Side-chain replacements in a minibinder against ComEA

The target was the helix-hairpin-helix repeat region of competence protein ComEA from Fusobacterium.

Target sequence: MTKYSFAEKEVKIIMSQGNMKEKQRGKVDINIANKGEFLAAGIASRYTDGILEYRNAVGAFEHLEELKNIKGIGEATYHKLSKKLEIGTKKNRNPLFINRADKKILSYYGFSKKEIKAIEKYREKEGRISNNIILKKIITKKQYEKYKDLFRYSK

Starting binder sequence: MPETALERRAREVQERLSAEPDLEVTFRESDDEYAVFSVRARSGKTKRILWVLANVNEIDVILPERYLAFEPTDDGFRNLIAVLKILLGLA

All structures and effects described here are computed predictions that have not been verified by measurement.

The first candidate carried A69W. Binder Ala69, in strand 5, shared a backbone hydrogen bond with target Lys21 and lay against Lys23. The candidate scored about level with the starting design and was not kept. Its placement on the target was too uncertain to assign contacts.

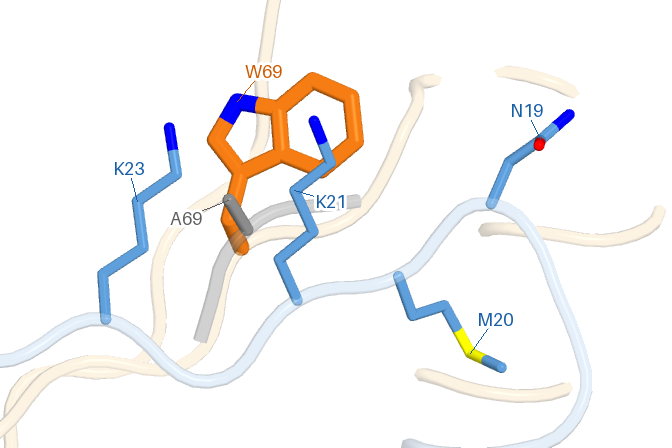
A69W near target Lys21 and Lys23, with the old side chain gray, the new one orange and target residues blue. Each close-up shows one of several predicted models, with close polar atoms joined by dashes; the text follows the consensus of the predictions, so the two can differ.

R66Q replaced a strand 5 arginine that formed salt bridges with target Glu8 and Glu22. This candidate underperformed the starting design in silico. No reliable binding arrangement emerged, plausibly because neutral glutamine cannot pair its charge with those acids.

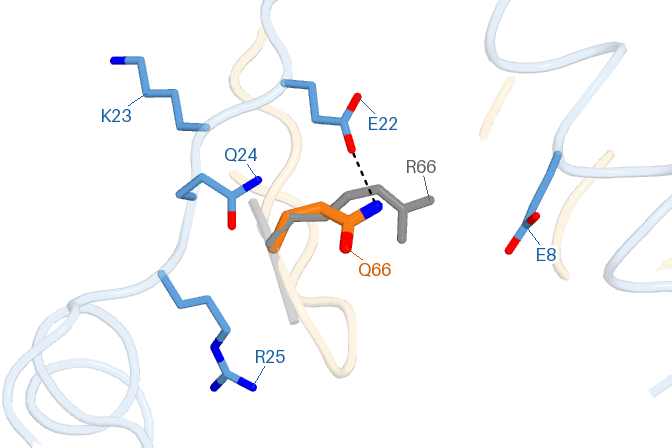
R66Q near target Glu8 and Glu22.

The next candidate combined I62E and E65R. Ile62, in strand 4, rested on target Lys83, and loop residue Glu65 shared a backbone hydrogen bond with target Arg25. Predicted to bind more tightly, it became the best design so far. Glu62 formed a salt bridge with target Arg25 and a hydrogen bond to His79, while Arg65 only grazed Gln24 and Arg25. An acid may suit this basic patch, although the comparison did not separate the replacements.

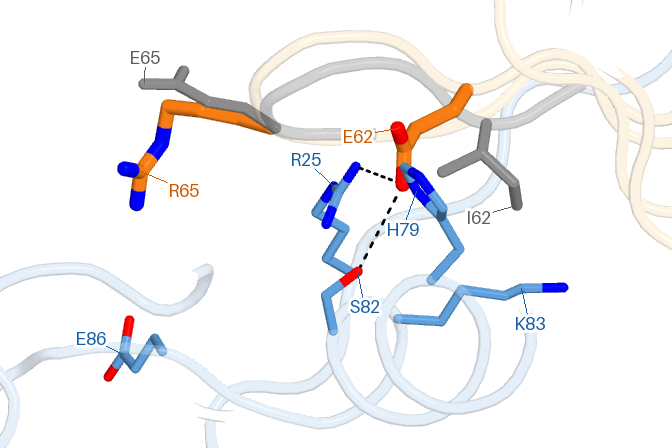
I62E and E65R near target Arg25, His79 and Lys83.

F70M altered a strand 5 phenylalanine in contact with target Met20. The candidate was superior by the score and was carried forward. Met70 kept that contact, and binder Leu68 gained one with target Val11. Flexible methionine may have let this hydrophobic patch settle more closely.

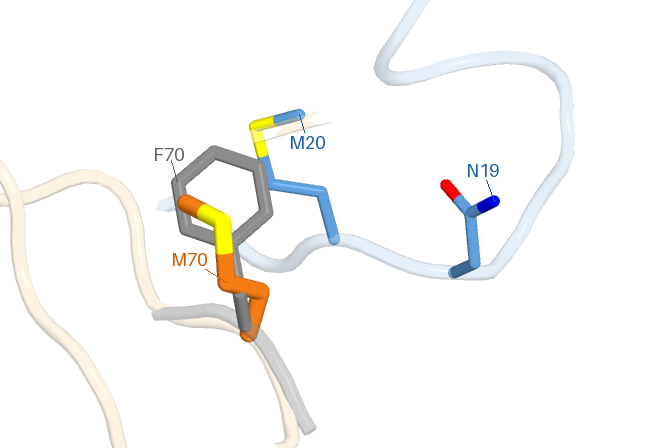
F70M near target Asn19 and Met20.

P64I replaced a loop proline that lay against target Tyr4. Predicted binding was far weaker, and the binder could not be placed reliably. Proline's rigid ring may have shaped the loop leading into strand 5.

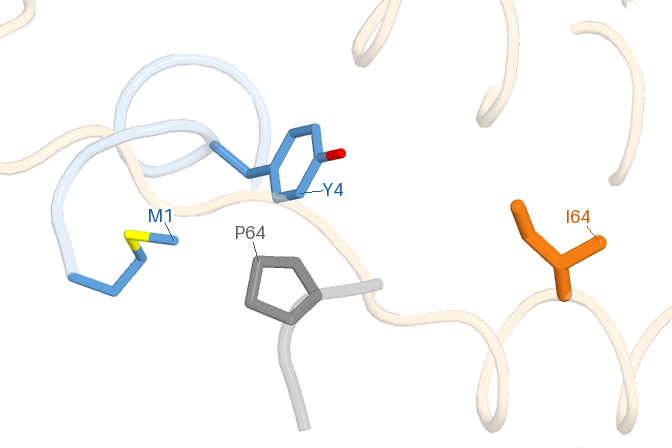
P64I near target Met1 and Tyr4, with the variant laid onto the earlier pose.

D32N, V36F and L87I were tested together. Loop residue Asp32 brushed target Lys80, Val36 in strand 2 contacted Ala76, and Leu87 in helix 2 contacted Tyr4. The candidate underperformed by a wide margin in silico and had no dependable pose. Phenylalanine may have crowded the target helix at Ala76, but any of the replacements could have been responsible.

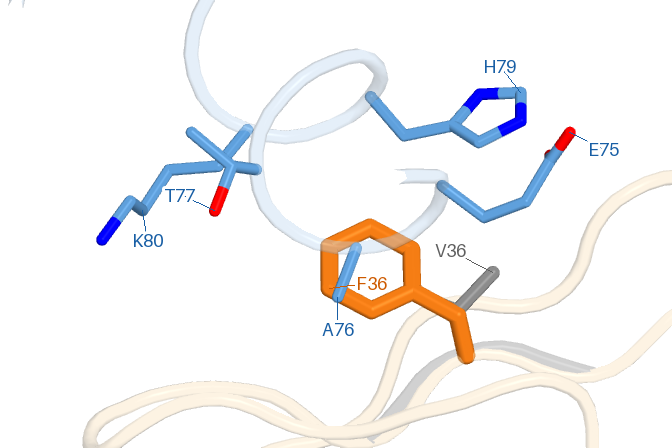
V36F near target Ala76, His79 and Lys80, with the variant laid onto the earlier pose.

V52I changed a strand 3 valine with no steady target contact. The score was essentially unchanged, and valine was retained. Isoleucine made no steady contact either, which probably explains the indifference.

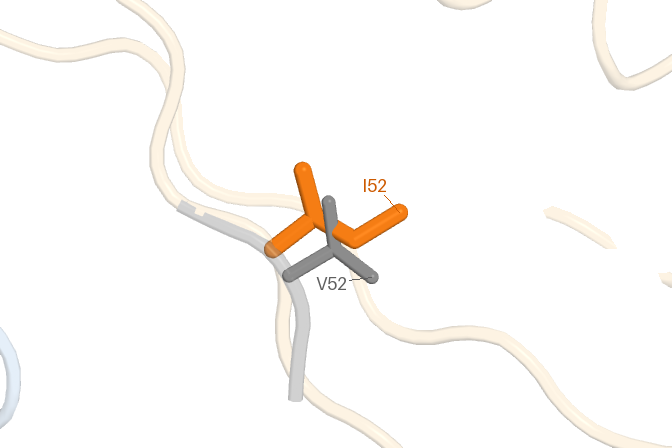
V52I, with no target residue close enough to draw.

A69W was then applied to the design carrying I62E, E65R and F70M, in which Ala69 still bonded to the backbone of target Lys21 and touched Lys23. The candidate outperformed the best design so far in silico and succeeded it. Trp69 kept the backbone bond and lay against both lysines, whose long carbon chains suit a broad aromatic ring. Binder Glu58 switched its salt bridge from target Lys23 to Lys83. Since A69W had earlier been neutral, its benefit apparently depended on the intervening replacements.

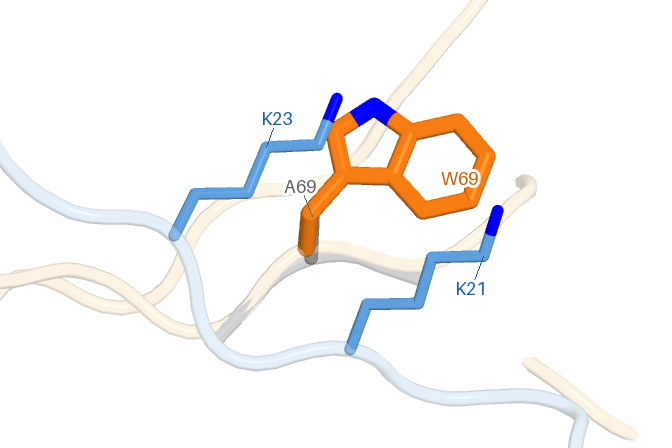
A69W near target Lys21 and Lys23.

Another candidate combined E29A, W51Y and N79T. Glu29, in strand 1, contacted target Gly74 to Ala76 and hydrogen-bonded to the backbone there. Trp51, in strand 3, touched target Glu75 and His79, while Asn79, in helix 2, touched Ile14 and hydrogen-bonded to Asn19. Tighter binding was predicted, and all three were kept. Ala29 now contacted target Ala76, Tyr51 contacted His79, and Thr79 contacted Asn19 and Met20. Binder Arg28 gained a salt bridge with target Glu75, perhaps helped by the removal of a nearby acid and a bulky ring, though no replacement could be credited alone.

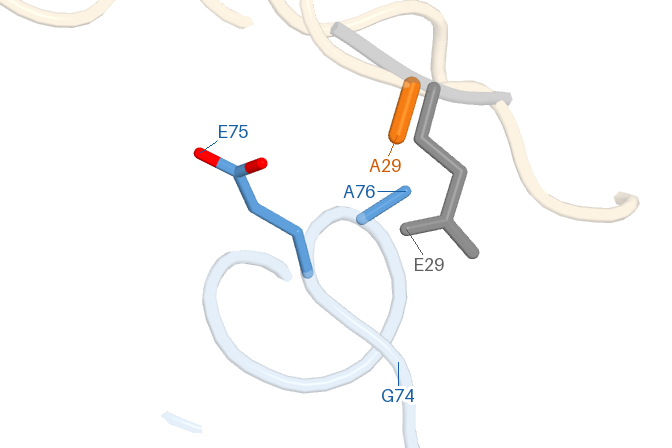
E29A near target Gly74, Glu75 and Ala76.

E71P replaced a loop glutamate just after strand 5 that had no steady target contact. The result was far inferior by the score. Proline made no steady contact either, but the binder shifted. Its Asp32 and Arg66 lost salt bridges to target Arg46 and Glu8, respectively, and its Ile86 left target Ile14. Proline may have distorted the backbone leaving the strand.

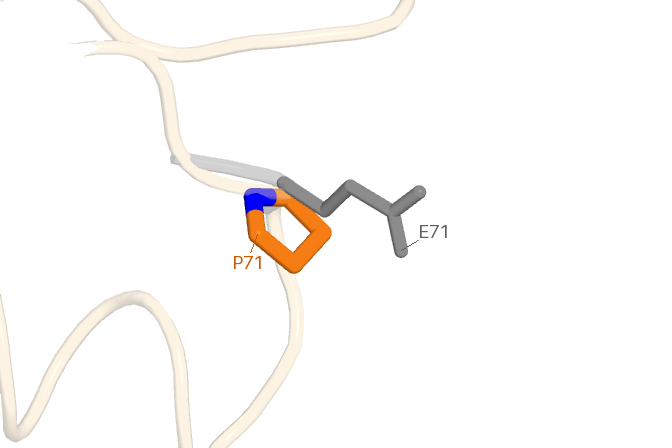
E71P, with the old binder laid onto the new pose and no target residue close enough to draw.

D31Y, Y67D and W69E came next. Loop residue Asp31 touched target Ala76, hydrogen-bonded to Thr77 and formed a salt bridge with Lys80. Tyr67 and Trp69 bonded to the target backbone and between them covered its Lys21, Lys23, Arg25 and Lys83. The candidate was predicted to bind far more weakly, and its position was unresolved. The new acids, despite their complementary charge, probably could not replace the aromatic packing, although losing Asp31 might itself have sufficed.

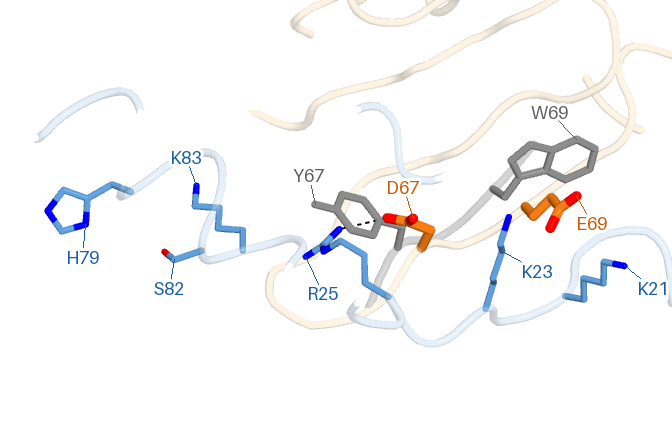
Y67D and W69E near target Lys21, Lys23, Arg25 and Lys83.

R65E restored the original loop glutamate in place of an arginine whose backbone bonded to that of target Arg25. It underperformed in silico, so arginine stayed. Glu65 kept the same bond, leaving the preference unexplained by the contacts.

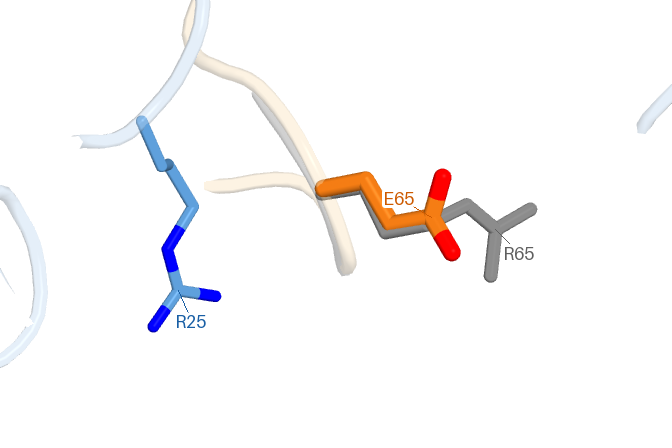
R65E near target Arg25.

E33R, E62D and D75Y were combined. Loop residue Glu33 formed a salt bridge with target Lys80, Glu62 hydrogen-bonded to His79, and Asp75 in helix 2 lightly touched Asn19. By the score this candidate was greatly inferior, and no trustworthy complex was obtained. Arg33 may have repelled target Lys80, and the shorter Asp62 may have fallen short of His79, but neither effect was isolated.

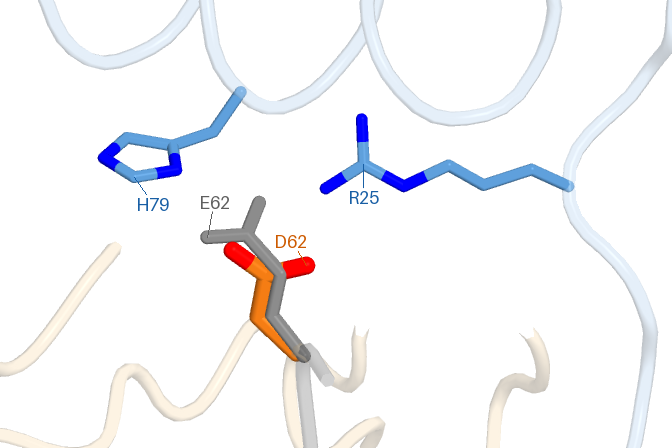
E62D near target Arg25 and His79, with the variant laid onto the earlier pose.

D31N altered the aspartate that engaged target Ala76, Thr77 and Lys80. Much weaker binding was predicted. Asn31 retained only the Ala76 contact, while binder Asp32 lost its salt bridge to target Arg46 and binder Tyr34 no longer rested on Lys80. Because asparagine is similar in size, the negative charge probably anchored this loop.

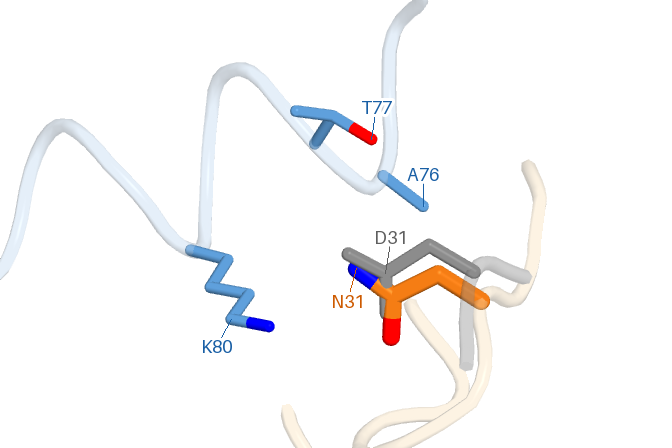
D31N near target Ala76, Thr77 and Lys80.

Y51L, M70I and I86Y were made together. Tyr51 touched target His79, Met70 touched Met20, and Ile86 in helix 2 touched Glu10 and Ile14. The candidate underperformed severely in silico, with no credible placement. Altered side-chain shapes may have spoiled the packing at any of these sites.

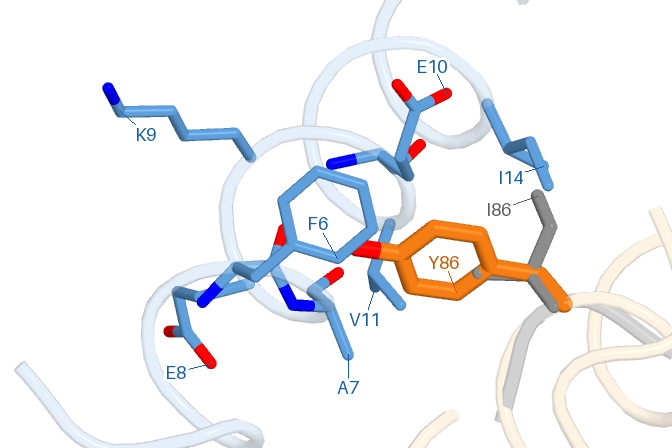
I86Y near target Glu10, Val11 and Ile14, with the variant laid onto the earlier pose.

R48Q, D75N and L87W changed residues with only glancing contacts: loop residue Arg48 with target Lys3 and Tyr4, Asp75 with Asn19, and Leu87 with Ala7 and Val11. The candidate was predicted to bind much more weakly, and its pose was uncertain. Tryptophan may have been too large beside the target helix, but the cause was not established.

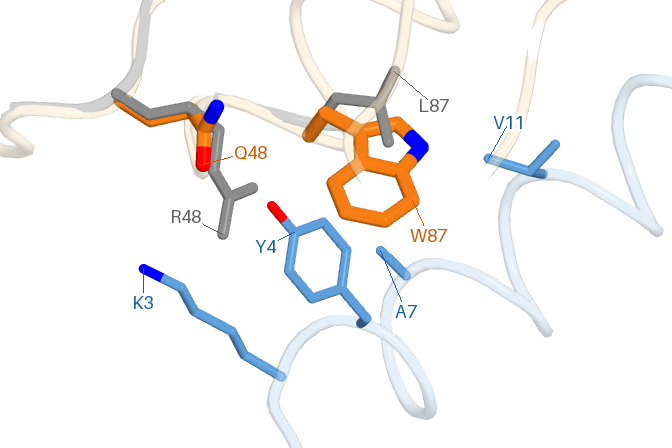
L87W and R48Q near target Lys3, Tyr4, Ala7 and Val11, with the variant laid onto the earlier pose.

The best design overall carried E29A, W51Y, I62E, E65R, A69W, F70M and N79T. It far outperformed the starting design in silico, and its interface was predicted with confidence.

Final binder sequence: MPETALERRAREVQERLSAEPDLEVTFRASDDEYAVFSVRARSGKTKRILYVLANVNEIDVELPRRYLWMEPTDDGFRTLIAVLKILLGLA

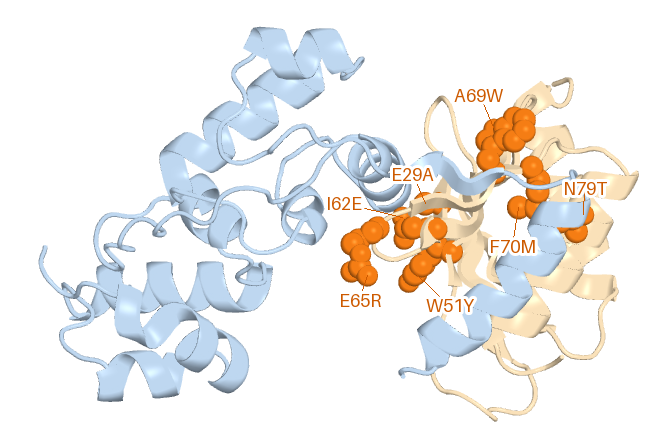
The final complex, with the target pale blue, the binder pale orange and side chains that differ from the start as orange spheres.

The predictions favored a binder whose strand 5 and preceding loop paired with the target backbone at Lys21, Lys23 and Arg25. Along that edge, binder Tyr67 and Trp69 supplied aromatic surfaces for basic side chains, Arg66 paired with target Glu8 and Glu22, and arginine was preferred to glutamate at position 65. The target's hydrophobic patch of Val11, Ile14 and Met20 was met by moderately sized nonpolar residues, namely binder Leu68, Met70, Val83 and Ile86. Its helix from Glu75 to Lys83 took compact binder residues at 29 and 36, Tyr51 against target His79, and acids at binder positions 31 to 33, 58, 60 and 62, with Asp31 the best supported.

The predictions argued against neutralizing binder Asp31 or Arg66, replacing Pro64 with isoleucine, or placing proline at position 71. Bulky aromatics at binder positions 36, 86 and 87 and acids at 67 and 69 also appeared unfavorable, although these were tested only alongside other replacements.